We began with an 84-residue helical minibinder that had no convincing predicted placement on its target, a DUF465 domain-containing protein from Wenzhouxiangellaceae.

Target sequence: MSQSVIEKFRKFLSREERERILKREKLHKILKKMRKKQKELEEELAECHDVETASKLRKKIRILQEQRRKGTEMLAELRRLARQAEGGSHQSR

Starting binder: PSSEESMHNIFSEIAEQGLEEQAKALAQLIDQHGIEILKTYLKKYIETIKEKIAEADEDEAEEAALEAEAGERFLDFLNALEND

In silico complex, binder last:
């Protein structure tokens, strides 16, 4: 019973659609991990009493923030490209 | 958690899985609930995410947009099954 639905789902998505979806899902998982890590570091910073350790934590948080910003930009670009592939661009010359 | 809330969490988890796992999970949900009920839950899931996007910051909105797109793909698939 369930095997027929699984096969129909595979056929429902073209190979190109599957590849685009997998790229976006992979990036999304990375961004979620980065967000979780940043929250953990922010909690450590809030409880930190040592000046040197706090400085290192702030640097790590800043790096993660920049990496997340870049990842979000990549995600938006992947979505924009997917819309172009699906919608058929109306070009105007 | 309510039935609606439980289904929301299920769809969110499915959206993060690979396509093979997504297909298996959808097949199980169809067997458990039937297509019509599953479509009702999916529509509510999509609405809830779109409402969150309206209030989210840029990072959160883009990530939530992917969840909404996945939900819409699931709904489109269920509609295709009914028309088969």
């Amino acid at each position: 019973m369930s095997q027929s639905v699984i096969e129909k789902f595979r056929k429902f998505l073209s190979r190109e659609e599957r590849e685009r979806i997998l790229k976006r899902e992979k990036l999304h998982k990375i961004l979620k991990k980065m967000r979780k890590k940043q929250k953990e570091l922010e909690e450590e910073l809030a409880e930190c009493h040592d000046v040197e350790t706090a400085s290192k934590l702030r640097k790590k948080i800043r790096i993660l923030q920049e990496q997340r910003r870049k990842g979000t930009e990549m995600l938006a670009e992947l979505r924009r490209l997917a819309r172009q592939a699906e919608g058929g661009s109306h070009q105007s010359r | 958690p309510s039935s609606e809330e439980s289904m929301h969490n299920i769809f969110s988890e499915i959206a993060e899985q690979g396509l093979e796992e997504q297909a298996k999970a959808l097949a199980q949900l169809i067997d458990q609930h039937g297509i019509e009920i599953l479509k009702t839950y999916l529509k509510k899931y999509i609405e809830t995410i779109k409402e969150k996007i309206a209030e989210a910051d840029e990072d959160e909105a883009e990530e939530a947009a992917l969840e909404a797109e996945a939900g819409e793909r699931f709904l489109d698939f269920l509609n295709a099954l009914e028309n088969d």

Every structure and every change in binding here was computed, and none was measured. Each mutant was built on the best design so far, the incumbent, and compared with it. All edits were to the binder.

## Mutant 1

A15->K + A27->I + E63->H changed helices 1, 2 and 4, where no contacts could yet be assigned. The mutant was predicted to underperform the incumbent. It had no reliable placement either, so contacts could not explain the loss.

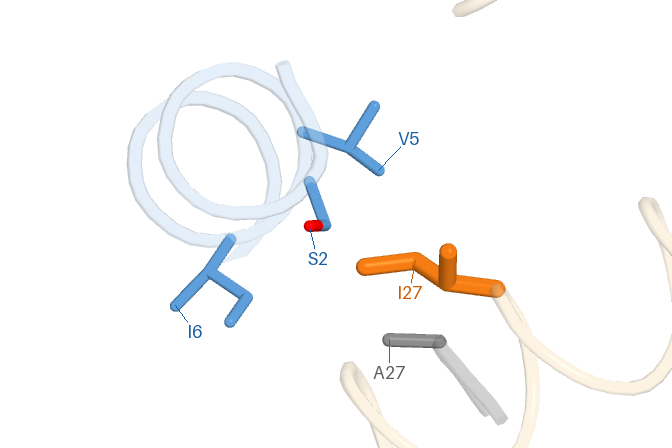
A27->I near target S2, V5 and I6, with the old side chain gray, the new one orange and target residues blue. Here and below, any dashes link polar atoms that lie close in one sampled model; a bond that most other predictions lack is treated as absent in the text.

## Mutant 2

D76->S removed a negative charge from helix 4, at a position with no assignable partner. By prediction, it was likely a wash. The binder's placement remained uncertain, and the starting design stayed.

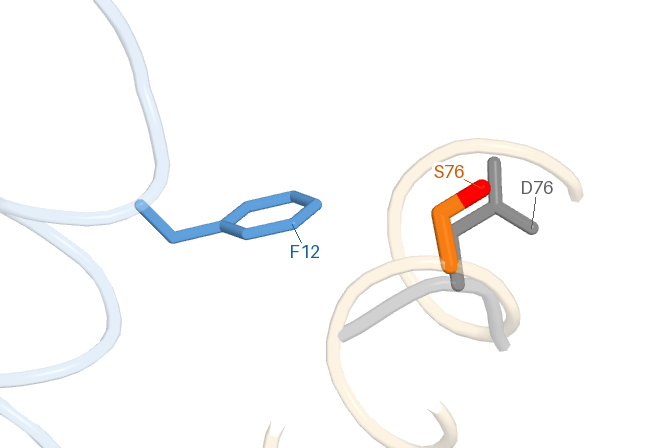
D76->S beside target F12.

## Mutant 3

D59->Q replaced another helix 4 aspartate, also without known partners, with a longer, neutral amide. The prediction classed it as strongly affinity-enhancing, and it became the incumbent.

The binder now had a defined seat. Its Q59 hydrogen-bonded to target R68 and the backbone of target L31, and rested against target L31 and T72. The extra reach may have helped settle this version of helix 4.

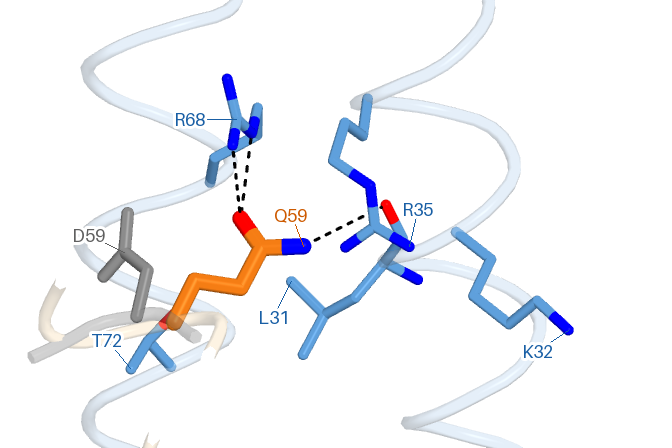
D59->Q among target L31, K32, R35, R68 and T72.

## Mutant 4

E72->W put a bulky aromatic on helix 4, replacing a glutamate with no consistent target contact. With it present, the binder's hold was expected to loosen sharply. The complex lost its defined arrangement, for reasons the contacts did not reveal.

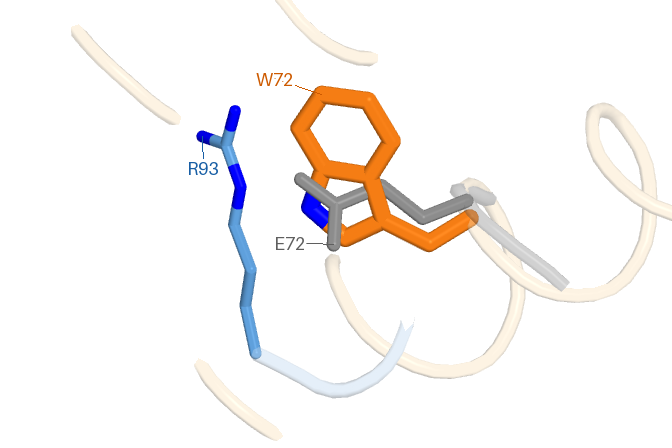
E72->W laid onto the earlier design's pose, with target R93.

## Mutant 5

E20->D + Y45->F + E63->D spanned helices 2, 3 and 4. Binder E20 had formed a salt bridge with target R10, binder Y45 had no lasting partner, and binder E63 had leaned on target H28 while pairing with target R35. Judged against the incumbent, the modelled hold was looser.

Both shorter acids kept their salt bridges, D63 hydrogen-bonded to target H28, and binder L19 reached target I21. However, binder Q59 let go of target L31 and T72. That may have been the cost, though no single edit could be blamed.

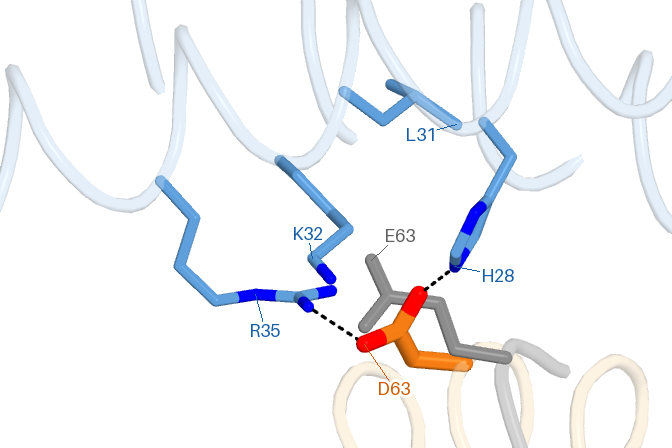
E63->D near target H28, L31, K32 and R35.

## Mutant 6

F77->L altered a helix 4 residue whose ring lay against target V5, K8, F9 and F12. In the prediction, it underperformed the incumbent.

Leucine reached only target F9 and F12. Binder L19 traded target L13 for F9, and binder L26 lost target F9. The smaller side chain probably covered too little of this largely nonpolar patch.

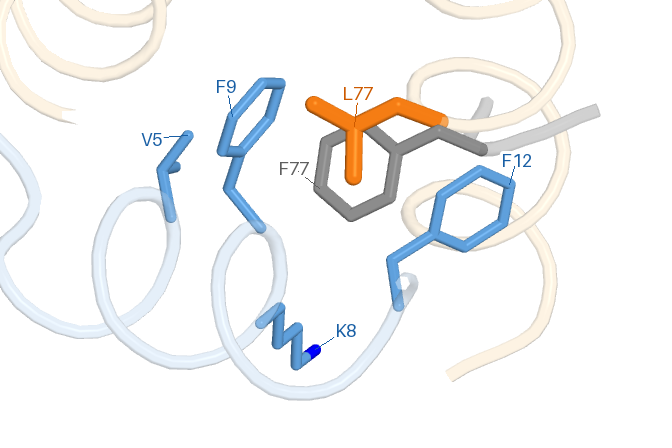
F77->L with target V5, K8, F9 and F12.

## Mutant 7

F77->Y added a hydroxyl to the same ring, on the same target patch. The computation marked it as likely a major setback.

Tyrosine kept the ring's packing partners and hydrogen-bonded to the backbone of target V5 and F9, but binder L26 again lost target F9. Burying a hydroxyl may have cost more than those bonds repaid. Together, the two replacements suggested a site suited to a large, nonpolar ring.

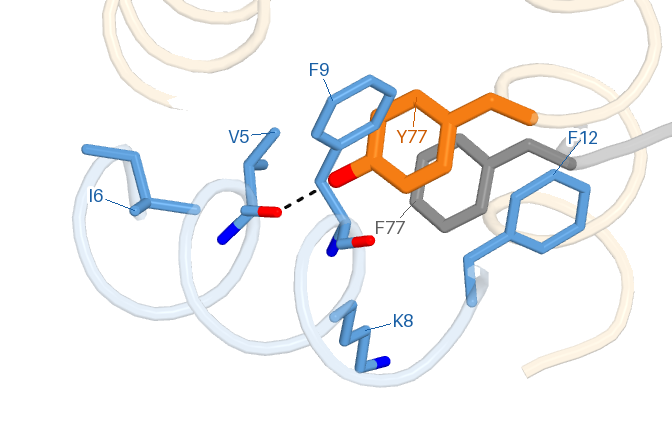
F77->Y with target V5, I6, K8, F9 and F12.

## Mutant 8

Q59->N + E62->L + L66->E all fell on helix 4. Binder Q59 had engaged target L31, R68 and T72. Binder E62 had touched target T72 and A76 and paired with target R79, while binder L66 had lain against target R24, H28 and R79. The predicted class was strongly affinity-reducing.

No dependable placement survived. A shorter amide, a lost salt bridge and a charge in place of a packing residue could each have contributed.

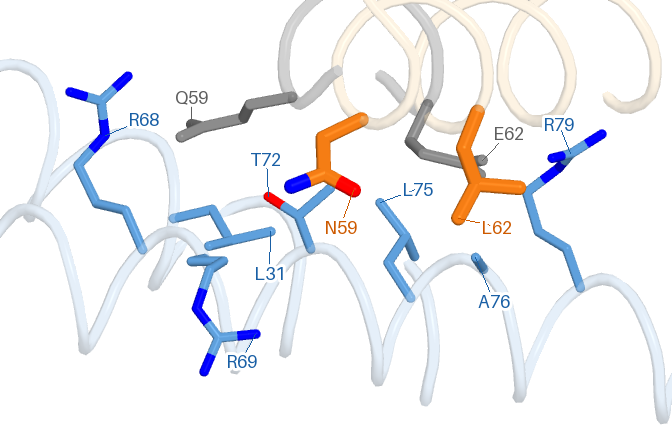
Q59->N + E62->L laid onto the earlier design's pose, near target L31, R68, T72, A76 and R79.

## Mutant 9

Q22->D introduced an acid on helix 2, where glutamine had only grazed target F9. With this edit in place, the hold was predicted to loosen greatly.

The aspartate sat close to target E25, the binder shifted, and its L26 came off target F9. Repulsion between the two acids was a plausible cause.

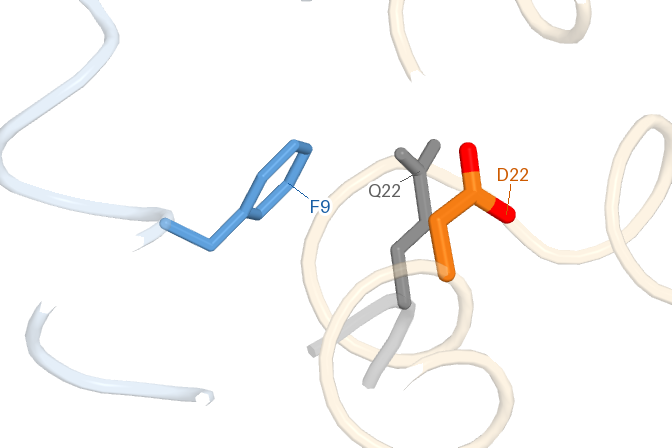
Q22->D beside target F9.

## Mutant 10

I10->V + Q59->D + E63->D combined a helix 1 position lacking regular contacts with two on helix 4. Binder Q59 had met target L31, R68 and T72, and binder E63 had met target H28 and R35. Beside the incumbent, the computed hold was looser.

Binder D59 paired with target R68 and contacted target R35, while binder D63 kept the old partners and hydrogen-bonded to target H28. Contacts also appeared with target I21, R24 and E25. Yet binder E62 lost its packing on target T72 and A76, and binder L66 lost target R24. Those losses may have outweighed the gains in this combination.

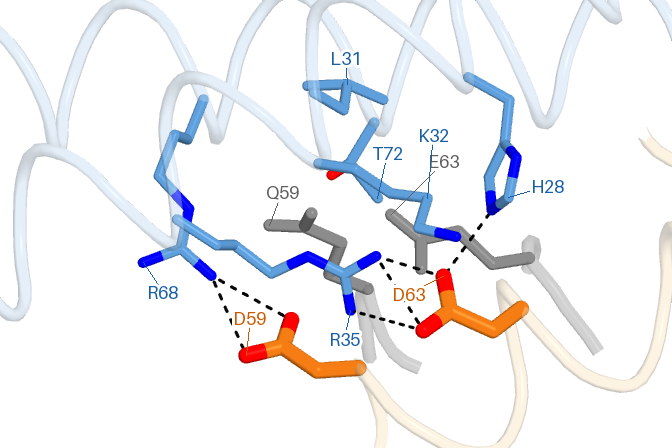
Q59->D + E63->D among target H28, L31, K32, R35, R68 and T72.

## Mutant 11

L66->H placed a polar ring on helix 4, where leucine had touched target R24, H28 and R79. It was predicted to outperform the incumbent, and was carried forward alongside Q59.

Histidine packed only against target H28, but binder E16 now rested on and hydrogen-bonded to that same residue, and binder L19 gained target I21. Binder E16 gave up a backbone hydrogen bond with target K29, and binder Q59 released target L31. The benefit may have come from a better arrangement around target H28.

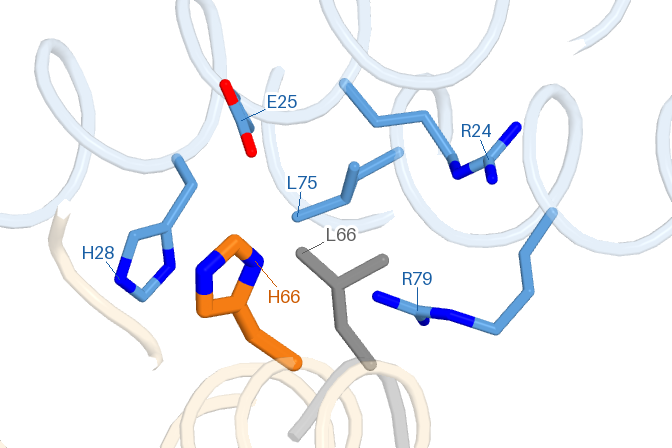
L66->H with target R24, E25, H28, L75 and R79.

## Mutant 12

E63->D, now alone, shortened the helix 4 acid paired with target R35. The modelling made it a likely wash, and the incumbent stayed.

The salt bridge persisted, suggesting that either acid could serve. Binder Q59 gained packing on target R35, while binder E16 and E62 lost theirs on target H28 and T72, respectively.

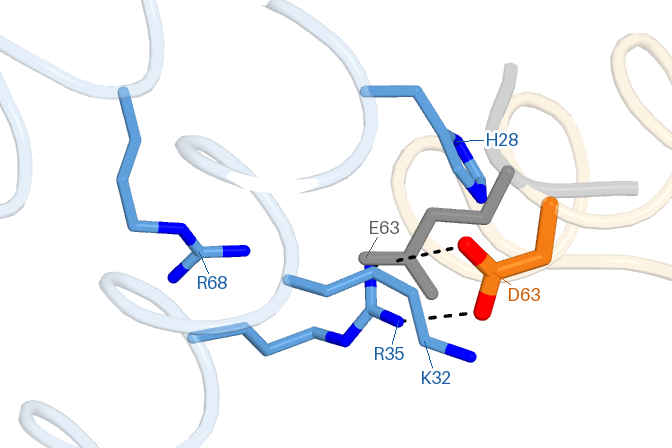
E63->D near target H28, K32, R35 and R68.

## Mutant 13

L19->R + L26->A + Q59->E changed two helix 2 leucines and the helix 4 glutamine that engaged target R68. Binder L19 had nestled against target F9, L13, R18 and I21, and binder L26 against target F9. This mutant was computed to be severely affinity-reducing.

The binder could no longer be placed with confidence. Adding charge and removing bulk at a greasy patch seemed a likely cause, although the edits were not tested separately.

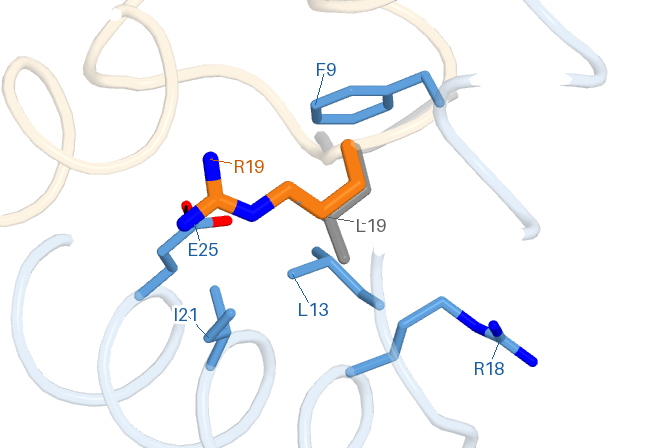
L19->R with target F9, L13, R18, I21 and E25.

## Mutant 14

Q17->P changed a loop residue between helices 1 and 2 that just brushed target E25. Given proline there, the hold was expected to loosen drastically.

No trustworthy placement remained. So faint a contact hardly explained this, but proline restricts the backbone and may have disturbed the neighbouring binder residues E16 and L19.

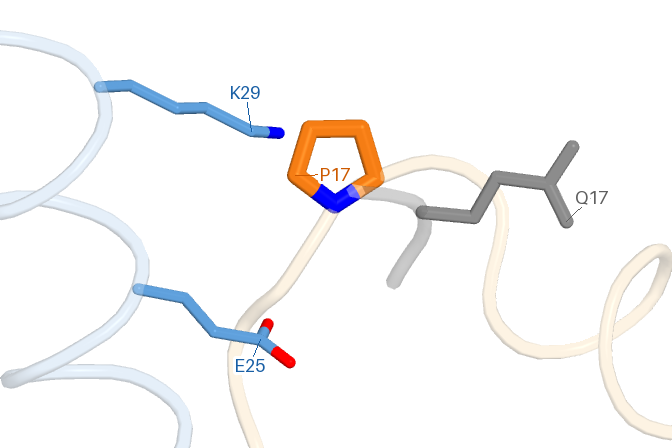
Q17->P laid onto the earlier design's pose, with target E25 and K29.

## Mutant 15

D76->S returned, this time with the helix 4 aspartate resting on target F12. Against the incumbent, the predicted hold was neither firmer nor looser, and the edit was not kept.

Serine still touched target F12, though binder D31 lost a hydrogen bond to target S2. The charge at binder position 76 appeared to matter little.

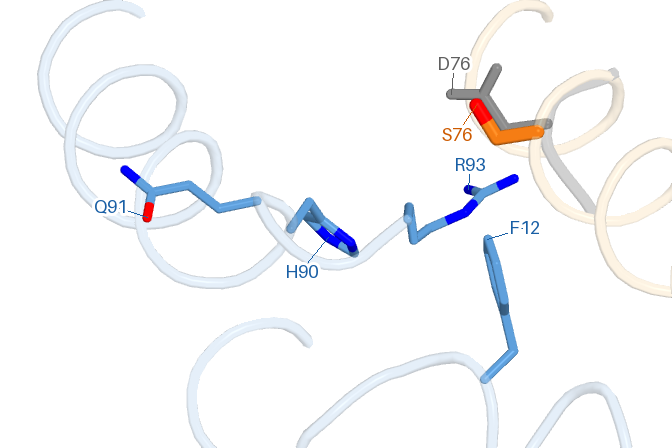
D76->S with target F12, H90, Q91 and R93.

## Mutant 16

T48->V + E62->L + H66->T altered one helix 3 position without a stable partner and two on helix 4. Binder E62 had touched target T72 and paired with target R79, and binder H66 had lain on target H28. The mutant was predicted to underperform the incumbent by a wide margin.

Valine made no lasting contact, leucine spread across target T72, L75, A76 and R79, and threonine still met target H28. Binder E63 and R73 gained contacts too. But the salt bridge from position 62 vanished, binder E16 left target H28, and binder L19 left target I21. The added packing apparently could not compensate, with each edit's share unresolved.

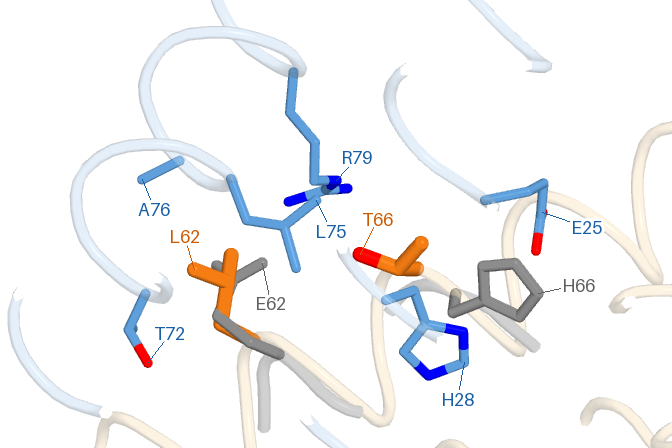
E62->L + H66->T among target E25, H28, T72, L75, A76 and R79.

## Mutant 17

A56->G + Q59->D + E63->D changed helix 4 and the loop before it. Binder A56 had no persistent contact, binder Q59 had hydrogen-bonded to and leaned on target R68, and binder E63 had paired with target R35. By prediction this was likely an improvement, and all three edits entered the incumbent.

Binder D59 formed salt bridges with target R35 and R68, binder D63 kept target R35, and binder E69 gained packing on target R24. Glycine stayed clear of the target. The same aspartates had lost in mutant 10, so context seemed to matter. A more flexible loop, the presence of H66 or the retention of binder I10 could have made the difference.

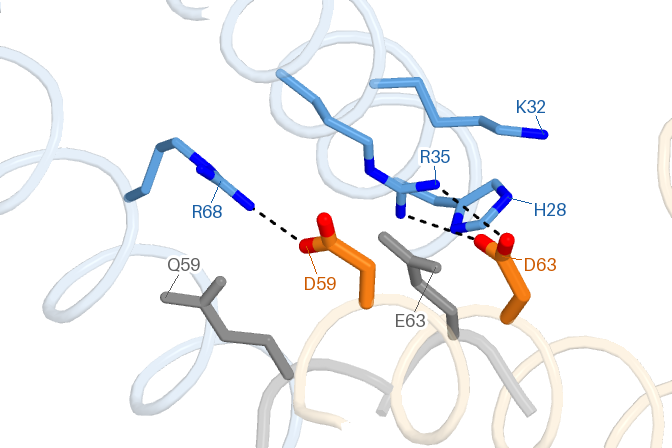
Q59->D + E63->D, with the old binder laid onto the new pose, near target H28, K32, R35 and R68.

## Mutant 18

Q17->P was tried on this new incumbent, whose loop glutamine still only skimmed target E25. Its predicted classification was affinity-reducing.

This time the binder stayed seated and proline kept the faint contact, but binder A23 lost target I6. A constrained loop may again have displaced helix 2.

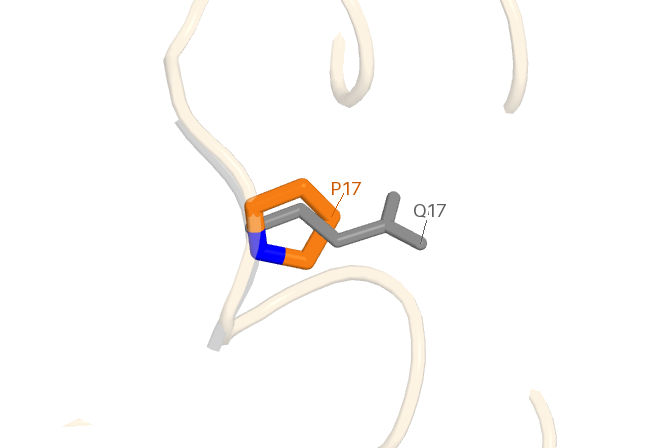
Q17->P, with no target residue close enough to be drawn.

## Mutant 19

Q22->R put a positive charge on helix 2, where glutamine lightly touched target E25. With arginine present, the hold was predicted to loosen.

A salt bridge to target E25 did form, but binder L26 lost target F9, just as it had with aspartate at position 22. Since both charges fared badly, disturbed packing offered a better common explanation than repulsion alone.

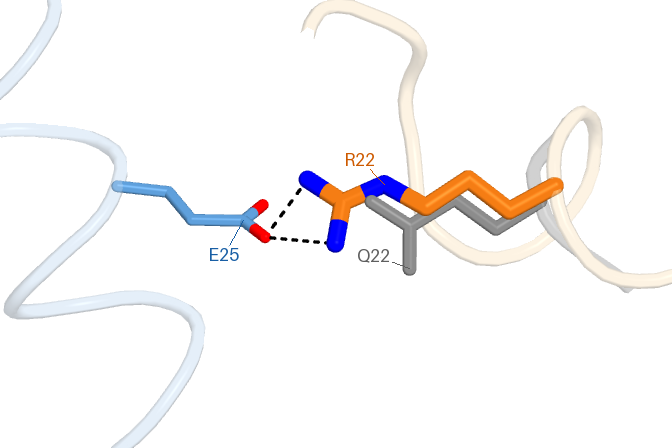
Q22->R beside target E25.

## The final design and what the target favors

The best design was mutant 17, predicted to bind far better than the start. It differed by A56->G + E63->D + L66->H, since position 59 had returned to aspartate.

Final binder: PSSEESMHNIFSEIAEQGLEEQAKALAQLIDQHGIEILKTYLKKYIETIKEKIAEGDEDEAEDAAHEAEAGERFLDFLNALEND

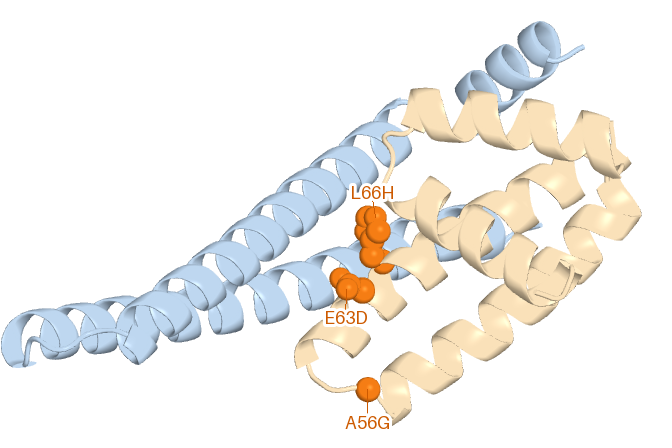
The whole final complex, with the target pale blue, the binder pale orange and side chains that differ from the start as orange spheres.

Its confidently modelled interface covered two kinds of surface. On the target's largely nonpolar patch, the predictions favored nonpolar side chains from helices 2 and 4. Binder F77 covered target V5, K8, F9 and F12, and phenylalanine did better there than leucine or tyrosine. Binder L19 lay against target L13, R18, I21 and L22, binder L26 met target F9, and the binder's small A23, A27 and A80 filled in around them. At the edge, binder E20 paired with target R10.

On the target's basic surface, the predictions favored a design rich in acids. Binder D59, E62 and D63 gathered around target R35, with D59 also reaching target R68, while binder E69 paired with target R24 and R79. Either acid served at position 63. Position 59 depended on its surroundings: glutamine was far better in the starting design, and aspartate won only in the final combination. Histidine was favored over leucine at binder position 66, against target H28, with binder E16 bonding to target H28 and K32 nearby.

The predictions disfavored proline at binder position 17, aspartate or arginine at 22, and tryptophan at 72, although the original residues made little or no contact. Combinations that removed binder E62, or L19 and L26, also fared badly. Above all, they favored keeping the nonpolar patch intact: every mutant seen to pull binder L26 off target F9 did worse, even when it gained a hydrogen bond or a salt bridge.